# A nanobody against the surface loops of Legionella glutathione peroxidase

A binding site made largely of loops poses two chemical problems at once: exposed hydrophobic side chains need covering, while the peptide groups between them need hydrogen-bond partners once water is displaced. The site on Legionella glutathione peroxidase presented such a mixture to a nanobody. All structures and effects on binding described here were computed, and none was measured.

Target sequence: MNTKYHSIYEVPVEKMDGSQIDLKPYQNQVMLIVNVASRCGFTPQYAELEALQHDYKEKGFSVLGFPCNQFFHQEPGNHDEIKAFAESCYRVTFPLFAKIDVKGSNQAPLYEYLVKNVKKRPLKFVPWNFTKFLVDTQGNVLKQYLPMASFKKIRQEIESLLPHS

Starting nanobody: QVQLQESGGGLVQPGGSLRLSCTASESILRLFFIGWYRQISGKERELVARIYTAADYTDYSDSVKGRFTITRDNTKNTVYLQMNSLKRGDTAVYYCNAMDPGYPRAREIWGQGTQVTVSS

In silico complex, binder last:
């Protein structure tokens, strides 16, 4: 498998309703791309992710959440159940996309692109739920964060990429 | 609740070798990572070596690279730290450490520690 895409904005993603889009709507925004799960010890990070969304959405930022069941089956629900949980328990307003694979033979094109193109990473793969990728306003995949990475540091790096942070 | 039990510490001369073991009370495949920290007297705990279990990837602190090797035996729920070319500066309490990513909240888990003393 090789990347067929010249930029992250060409990469197809699937919405929870089954419709397919690309990431062109997120051009000129900072993105934090996160694989998520509802039954993980890191699931409380939904609150921190929503805080980032709330604080920075008006300044050109979005969290993009991708449910994934590959890490110890911690996301077994269907799309309605996943969405209901995120909204009711954590008041999530950032986009949640269709459930995908982030590793293995059925790895989603977005995650193949992220892993291949990330400039700074502690690992060469997605090691667990709530791994994060930071993408600048020009679509460069700058950094990977492990699940336990400091949200204070993530926030500082987001602010450094925004024009009025 | 996953529990960790270390063994294998002791007294060894400089240049010598020692192997530490850490046995988990449950499958280590359920853990995000498992490995070793150490606490040198008067200092904070520092990472020695760690295995990220899903990826089978190992990470070492710079101070032990080339001298220490972490391995695992999944059927025994055990990780090992082979320590070669030991120096007096390696004298510390060695702690097995893991991250249990289980619902509802990820928990960092520590063993009781085992003393390694490098002295002539």
């Amino acid at each position: 498998m090789n990347t067929k895409y010249h930029s992250i904005y060409e990469v197809p993603v699937e919405k929870m309703d089954g419709s397919q889009i690309d990431l062109k709507p997120y051009q000129n925004q900072v993105m934090l791309i996160v694989n998520v799960a509802s039954r993980c010890g890191f699931t409380p990070q939904y609150a921190e992710l929503e805080a980032l969304q709330h604080d920075y959405k008006e300044k050109g930022f979005s969290v993009l959440g991708f449910p994934c069941n590959q890490f110890f089956h911690q996301e077994p629900g269907n799309h309605d159940e996943i969405k209901a949980f995120a909204e009711s328990c954590y008041r999530v307003t950032f986009p949640l996309f269709a459930k995908i694979d982030v590793k293995g033979s059925n790895q989603a094109p977005l995650y193949e692109y992220l892993v291949k193109n990330v400039k700074k990473r502690p690992l060469k793969f997605v090691p667990w739920n709530f791994t994060k990728f930071l993408v600048d306003t020009q679509g460069n995949v700058l950094k990977q964060y492990l699940p336990m990475a400091s949200f204070k540091k993530i926030r500082q790096e987001i602010e450094s990429l925004l024009p009025h942070s | 609740q996953v529990q960790l039990q270390e063994s294998g510490g002791g007294l060894v001369q400089p240049g010598g070798s020692l192997r530490l073991s850490c046995t988990a009370s449950e499958s280590i495949l359920r853990l995000f990572f498992i490995g070793w920290y150490r606490q040198i007297s008067g200092k904070e705990r520092e990472l020695v070596a760690r295995i990220y279990t899903a990826a089978d990837y190992t990470d070492y602190s710079d101070s032990v690279k080339g001298r220490f090797t972490i391995t695992r035996d999944n059927t025994k729920n055990t990780v090992y730290l082979q320590m070669n070319s030991l120096k007096r500066g390696d004298t510390a309490v060695y702690y097995c450490n893991a991250m249990d990513p289980g619902y509802p909240r990820a928990r960092e888990i520590w063993g009781q520690g085992t003393q390694v003393t490098v002295s002539s």

Residues are numbered sequentially along each chain, without an antibody numbering scheme. Each design was made from, and compared with, the best one so far, called the reference. The mutations fell in the nanobody's binding loops, CDR1, CDR2 and CDR3.

## The CDR3 turn and the flanking loops

The G102T, P104N mutant looked like a step backward in predicted binding. In the starting nanobody, Gly102 had only grazed the target's Gly41 and Gln74, and Pro104 its Cys40, Gly41 and Pro44. The mutant could not be placed reliably on the target. Since glycine permits unusual backbone angles and proline restricts them, the cost may have lain in loop shape.

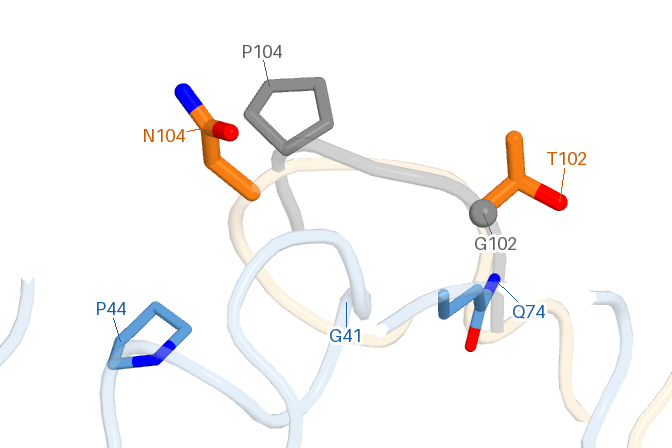
G102T and P104N near target Gly41, Pro44 and Gln74, with old side chains gray, new ones orange and target residues blue. Only one of the repeated predictions is pictured each time, with dashes for its possible hydrogen bonds; the discussion ignores those that don't recur across predictions.

For L31E, F33S and Y57N together, the predicted consequence was much worse binding. The binder's Phe33 had rested on target Met148 and its Tyr57 on Leu123 and Phe125, while its Leu31 brushed Trp128. No dependable complex emerged, plausibly because polar groups were poor replacements against these hydrophobic side chains.

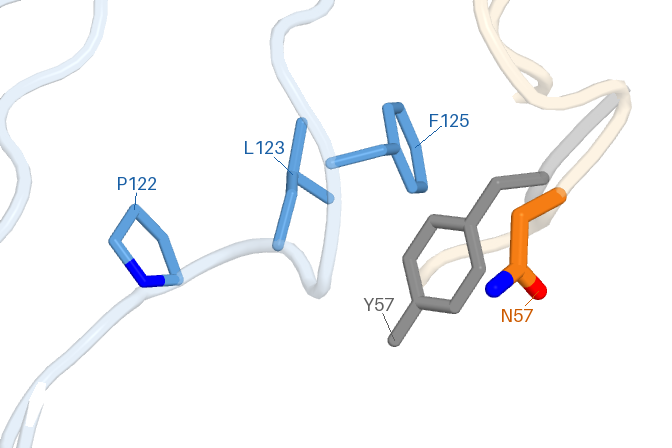
Y57N, laid onto the earlier design's pose, beside target Pro122, Leu123 and Phe125.

After A55G and P104G, the binder was expected to hold the target more loosely than the reference did. Its Ala55 had leaned on target Phe125, whereas Pro104 had made only glancing contact. The new binding mode was uncertain, but the loss of a methyl group and a more flexible backbone could both have contributed.

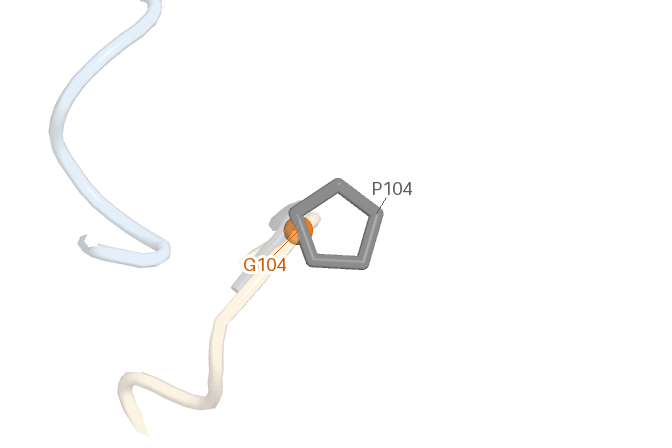
P104G, with no target residue close enough to be drawn.

The Y103R, R105G mutant appeared to be a setback for modelled affinity. The binder's Tyr103 had lain against target Arg39 and Cys40, with Arg105 just reaching Gly41. An arginine beside the target's Arg39 might have been repelled, although the lack of a trustworthy structure left this a conjecture.

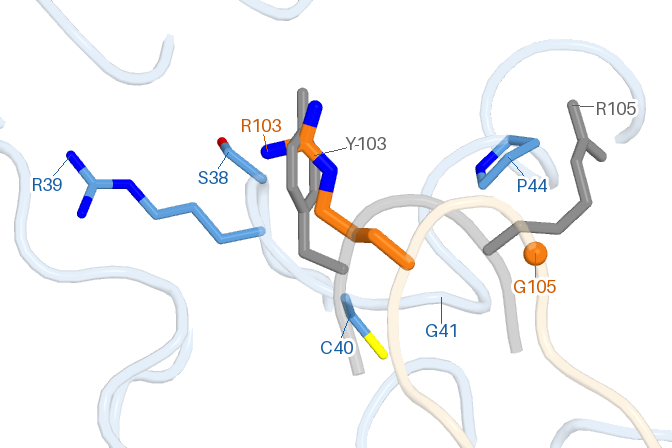
Y103R and R105G beside target Arg39, Cys40, Gly41 and Pro44.

## The hydrophobic patch at target Phe42 and Trp128

With F32V and Y103K, predicted binding improved greatly, and this design became the reference. The binder's Phe32 had spread across target Phe42, Pro127, Trp128, Pro147 and Met148; Val32 touched only Phe42 and Trp128. Its Lys103 kept the tyrosine's contacts with Arg39 and Cys40, so positive charge was evidently tolerable there.

Elsewhere, binder Tyr52 gained target Phe125, Met99 gained Met148, and Ala54 moved from Trp128 to Pro127. The smaller valine may have let neighbouring loops settle differently, though neither mutation was tested alone.

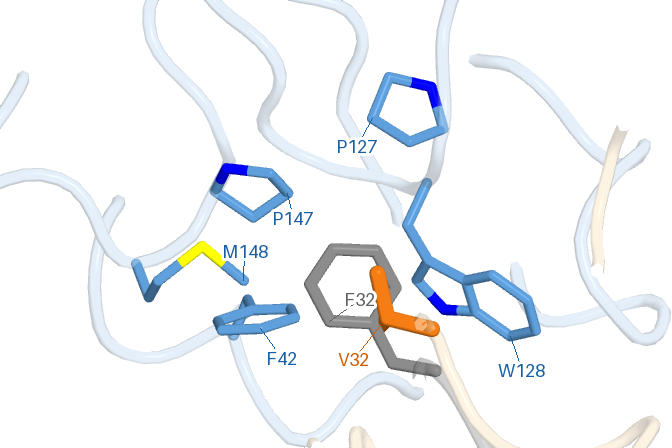
F32V among target Phe42, Pro127, Trp128, Pro147 and Met148.

After L29F, L31I and V32I, the modelled grip was far looser than that of the reference. Binder Leu29 had skimmed target Phe72 and Trp128, Leu31 had skimmed Trp128, and Val32 had sat against Phe42 and Trp128. The mutant found no convincing placement, perhaps because added bulk crowded CDR1.

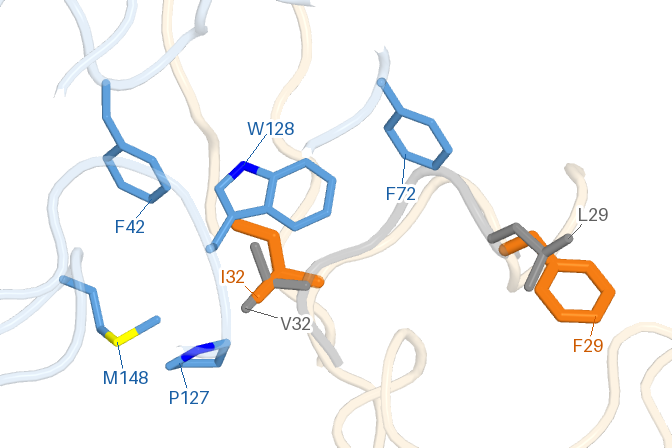
V32I and L29F near target Phe42, Phe72, Trp128 and Met148.

The M99W, P101T, G102S mutant looked like an improvement in computed binding and was carried forward as the reference. Binder Trp99 covered target Phe42 and Met148 as methionine had, but with a broad, rigid ring. Thr101 preserved the proline's backbone hydrogen bond to target Gly41 and its contacts with Phe42 and Trp128, and added a side-chain hydrogen bond to Gln74. Ser102, like the glycine, scarcely met Gly41.

The binder's Ala54 returned from target Pro127 to Trp128, while its Phe33 left Met148 and its Tyr57 left Leu123. The new ring and hydrogen bond plausibly outweighed these losses, but their shares could not be separated.

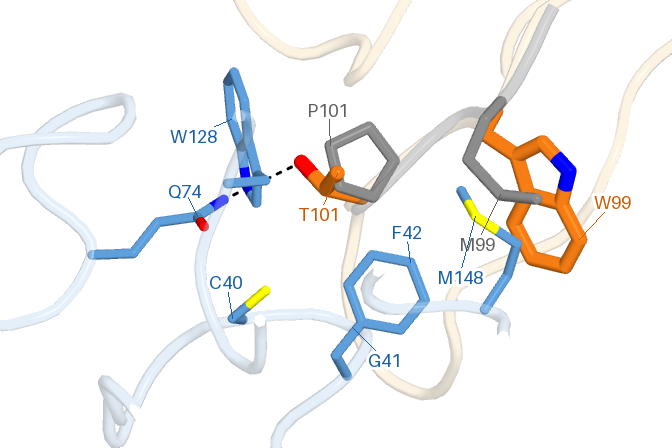
P101T and M99W against target Gly41, Phe42, Gln74, Trp128 and Met148.

## The polar edge at target Gly41 and Gln74

The predicted consequence of T101A with A106F was a large loss of binding. Binder Ala101 retained the backbone bond to target Gly41 and the contacts with Phe42 and Trp128, but had no hydroxyl for Gln74. Ala106 had also bonded to the Gly41 backbone and nestled against Gly41 and Phe42, whereas Phe106 made no lasting contact. So close an approach probably left no room for a ring.

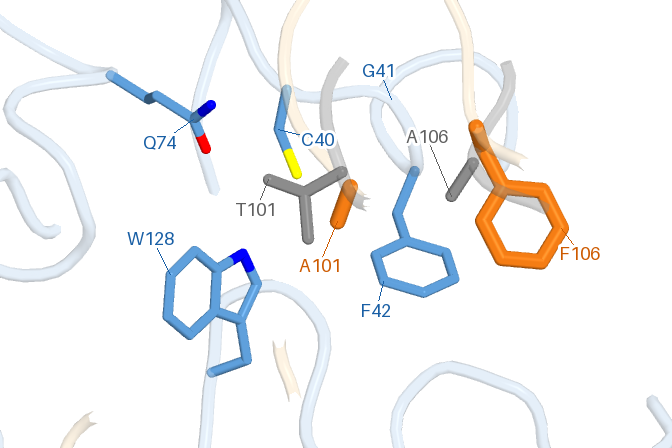
T101A and A106F near target Gly41, Phe42, Gln74 and Trp128.

After K103R and R105G, the binder was predicted to hold on much more weakly. Its Lys103 had rested on target Arg39, but Arg103 merely brushed Gly41. Gly105 formed a backbone hydrogen bond with target Gly41, which Arg105 had hardly touched, yet gaining that bond did not rescue the design.

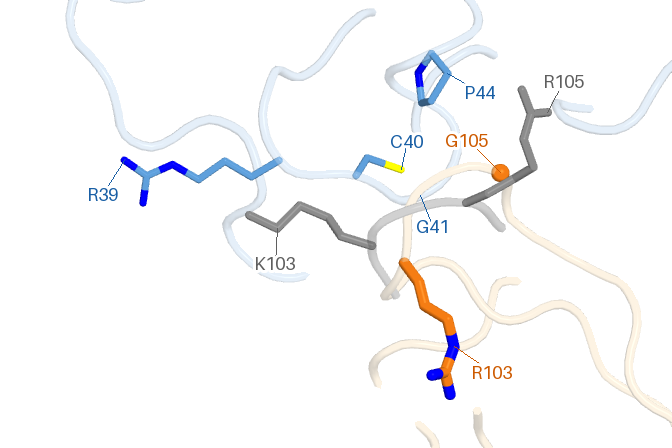
K103R and R105G beside target Arg39, Cys40, Gly41 and Pro44.

The R30F, T101V, K103R mutant looked like a long step backward in predicted affinity. Binder Phe30 lay on target Phe72 as the arginine had, and Phe33 regained Met148, but Arg103 again lost Arg39. Val101, nearly threonine's shape, kept the same packing and bonded through its backbone to target Gly41 and Gln74. It could not make the side-chain bond to Gln74, which may have been part of the cost.

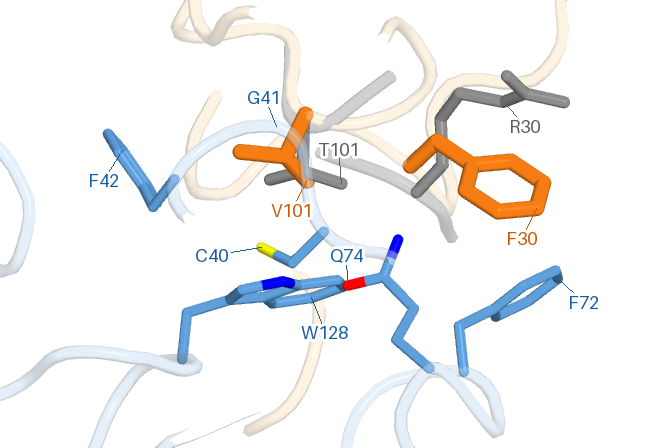
T101V and R30F with target Gly41, Phe42, Phe72, Gln74 and Trp128.

## The centre of the interface and target Met148

With W99R and T101F, computed binding worsened sharply. Binder Trp99 had covered target Phe42 and Met148, and Thr101 had fitted among Gly41, Phe42, Gln74 and Trp128. No reliable arrangement was found. A charge on a nonpolar surface and a large ring at a partly polar position were both plausible causes.

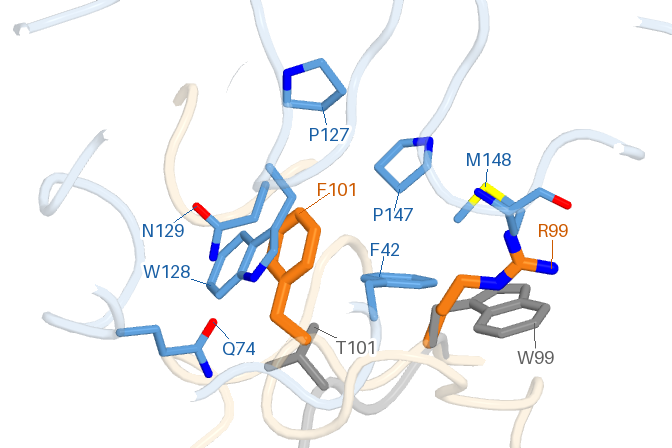
T101F and W99R, laid onto the earlier design's pose, near target Phe42, Gln74, Trp128 and Met148.

After V32F, T101P and P104D, the expected hold was far weaker than that of the reference. Binder Phe32 reached target Pro127 and Pro147 but gave up Phe42, and Pro101 kept the Gly41 bond while losing Gln74. Asp104 stayed as peripheral as the proline. The binder's Tyr52 also left target Pro127 and its Lys103 left Arg39, suggesting a disturbance that spread across the interface.

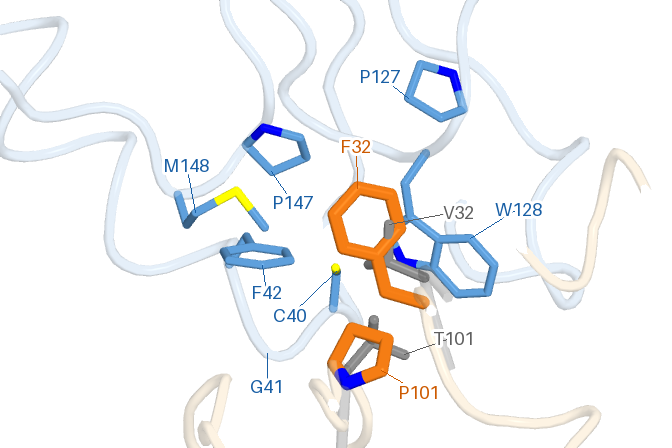
T101P and V32F among target Gly41, Phe42, Pro127, Trp128, Pro147 and Met148.

The W99A, R105H mutant appeared to be a severe setback for modelled binding. Binder Ala99 lost target Phe42 and hardly reached Met148. His105 left the fringe of target Gly41 to hydrogen-bond with Glu48 and lie against Phe151, while Pro104 engaged Pro44 and Gln45. However, binder Ala106 lost its bond and packing with Gly41, and Lys103 lost Arg39. The new contacts apparently could not repay the central ones.

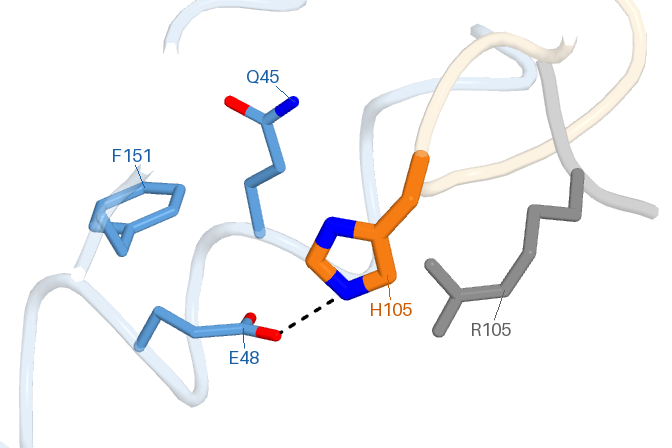
R105H, with the old binder laid onto the new pose, near target Gln45, Glu48 and Phe151.

## CDR2 and CDR3 across the site

For A54T, K103Q and A106Q, the prediction was much poorer binding. Binder Ala54 had fitted against target Phe71 and Trp128, Lys103 against Arg39, and Ala106 against Gly41 and Phe42. The mutant's position remained unresolved; enlarging the closely packed alanines may have held the surfaces apart.

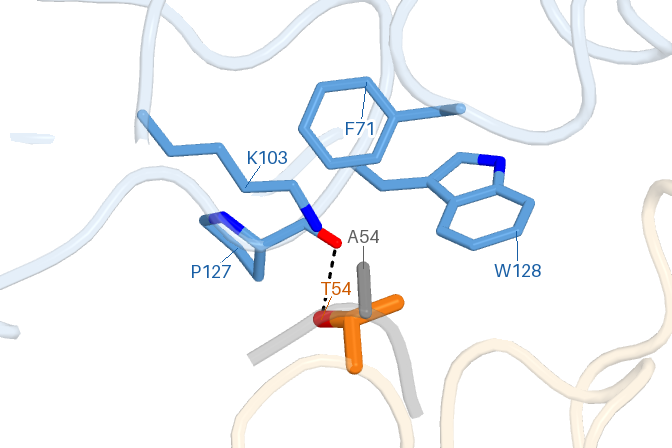
A54T beside the target's Phe71, Lys103, Pro127 and Trp128.

After L29V, Y52F and K103Y, the binder was predicted to hold the target more tightly, and this design became the reference. Its Val29 kept the leucine's contact with target Phe72, and Phe52 covered Leu123, Phe125 and Pro127 without needing the tyrosine's hydroxyl. Tyr103 extended beyond target Arg39 to Cys40 and Thr43, while Thr101 lost Phe42 but added a backbone bond to Gln74. The wider coverage by Tyr103 may have helped, although its effect was not isolated.

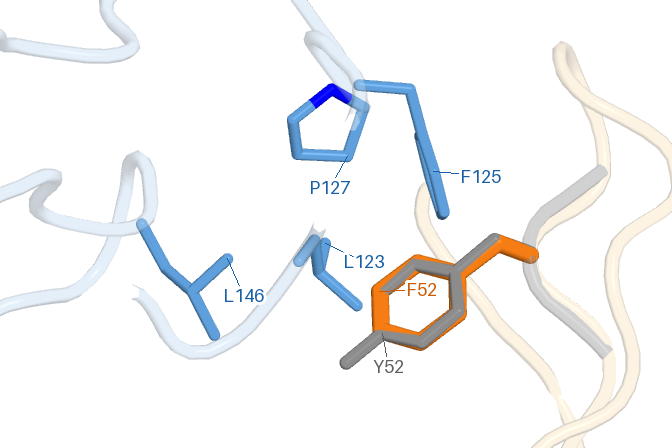
Y52F beside target Leu123, Phe125, Pro127 and Leu146.

The W99M, T101P mutant looked like a large step backward in predicted binding. Binder Met99 still met target Phe42 and Met148, and Tyr57 regained Leu123. Pro101 touched target Phe42 and Trp128 and kept the backbone bonds to Gly41 and Gln74, but the side-chain bond to Gln74 was gone. This reversal suggested that tryptophan, threonine or both supplied something the starting residues could not.

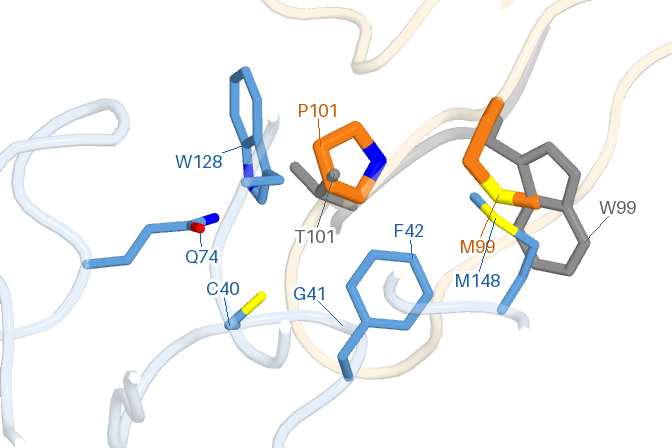
T101P and W99M against target Gly41, Phe42, Gln74, Trp128 and Met148.

## The interface as a whole

The best design carried L29V, F32V, Y52F, M99W, P101T and G102S, with position 103 restored to tyrosine. Its interface was modelled with confidence, and its predicted binding was far better than that of the starting nanobody.

Final nanobody: QVQLQESGGGLVQPGGSLRLSCTASESIVRLVFIGWYRQISGKERELVARIFTAADYTDYSDSVKGRFTITRDNTKNTVYLQMNSLKRGDTAVYYCNAWDTSYPRAREIWGQGTQVTVSS

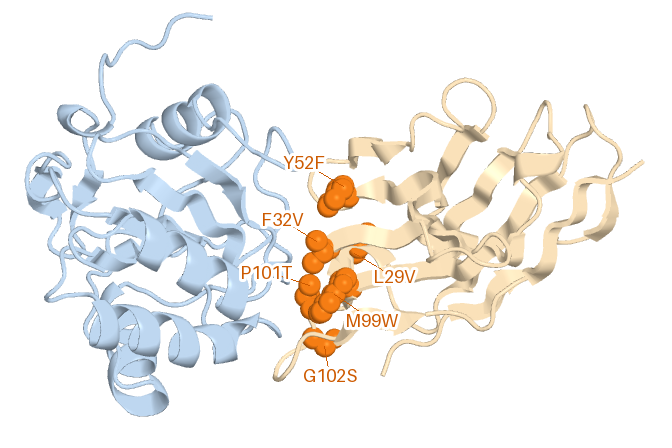
The whole final complex, with the target pale blue, the binder pale orange and side chains that differ from the start as orange spheres.

Because mutations always came in groups, preferences at single positions remained inferences. At the centre, the predictions favored a compact valine at binder position 32 and a broad tryptophan at 99, together covering target Phe42, Trp128 and Met148. They favored threonine at 101 and a small alanine at 106, both bonded to the backbone of target Gly41, with the threonine hydroxyl reaching Gln74. Around these, the preferred binder set Tyr103 along target Arg39, Cys40 and Thr43, aromatic rings at 52 and 57 on Phe125, alanines at 54 and 55 against the target's aromatic side chains, and Val29 and Arg30 on Phe72.

The predictions went against designs that enlarged binder Val32, Ala54 or Ala106, put a small or charged residue at 99, removed the hydroxyl at 101, placed arginine at 103, replaced Pro104, or turned hydrophobic contacts polar. Overall, they favored a well-fitted hydrophobic cover that left CDR3 close enough to hydrogen-bond with target Gly41 and Gln74.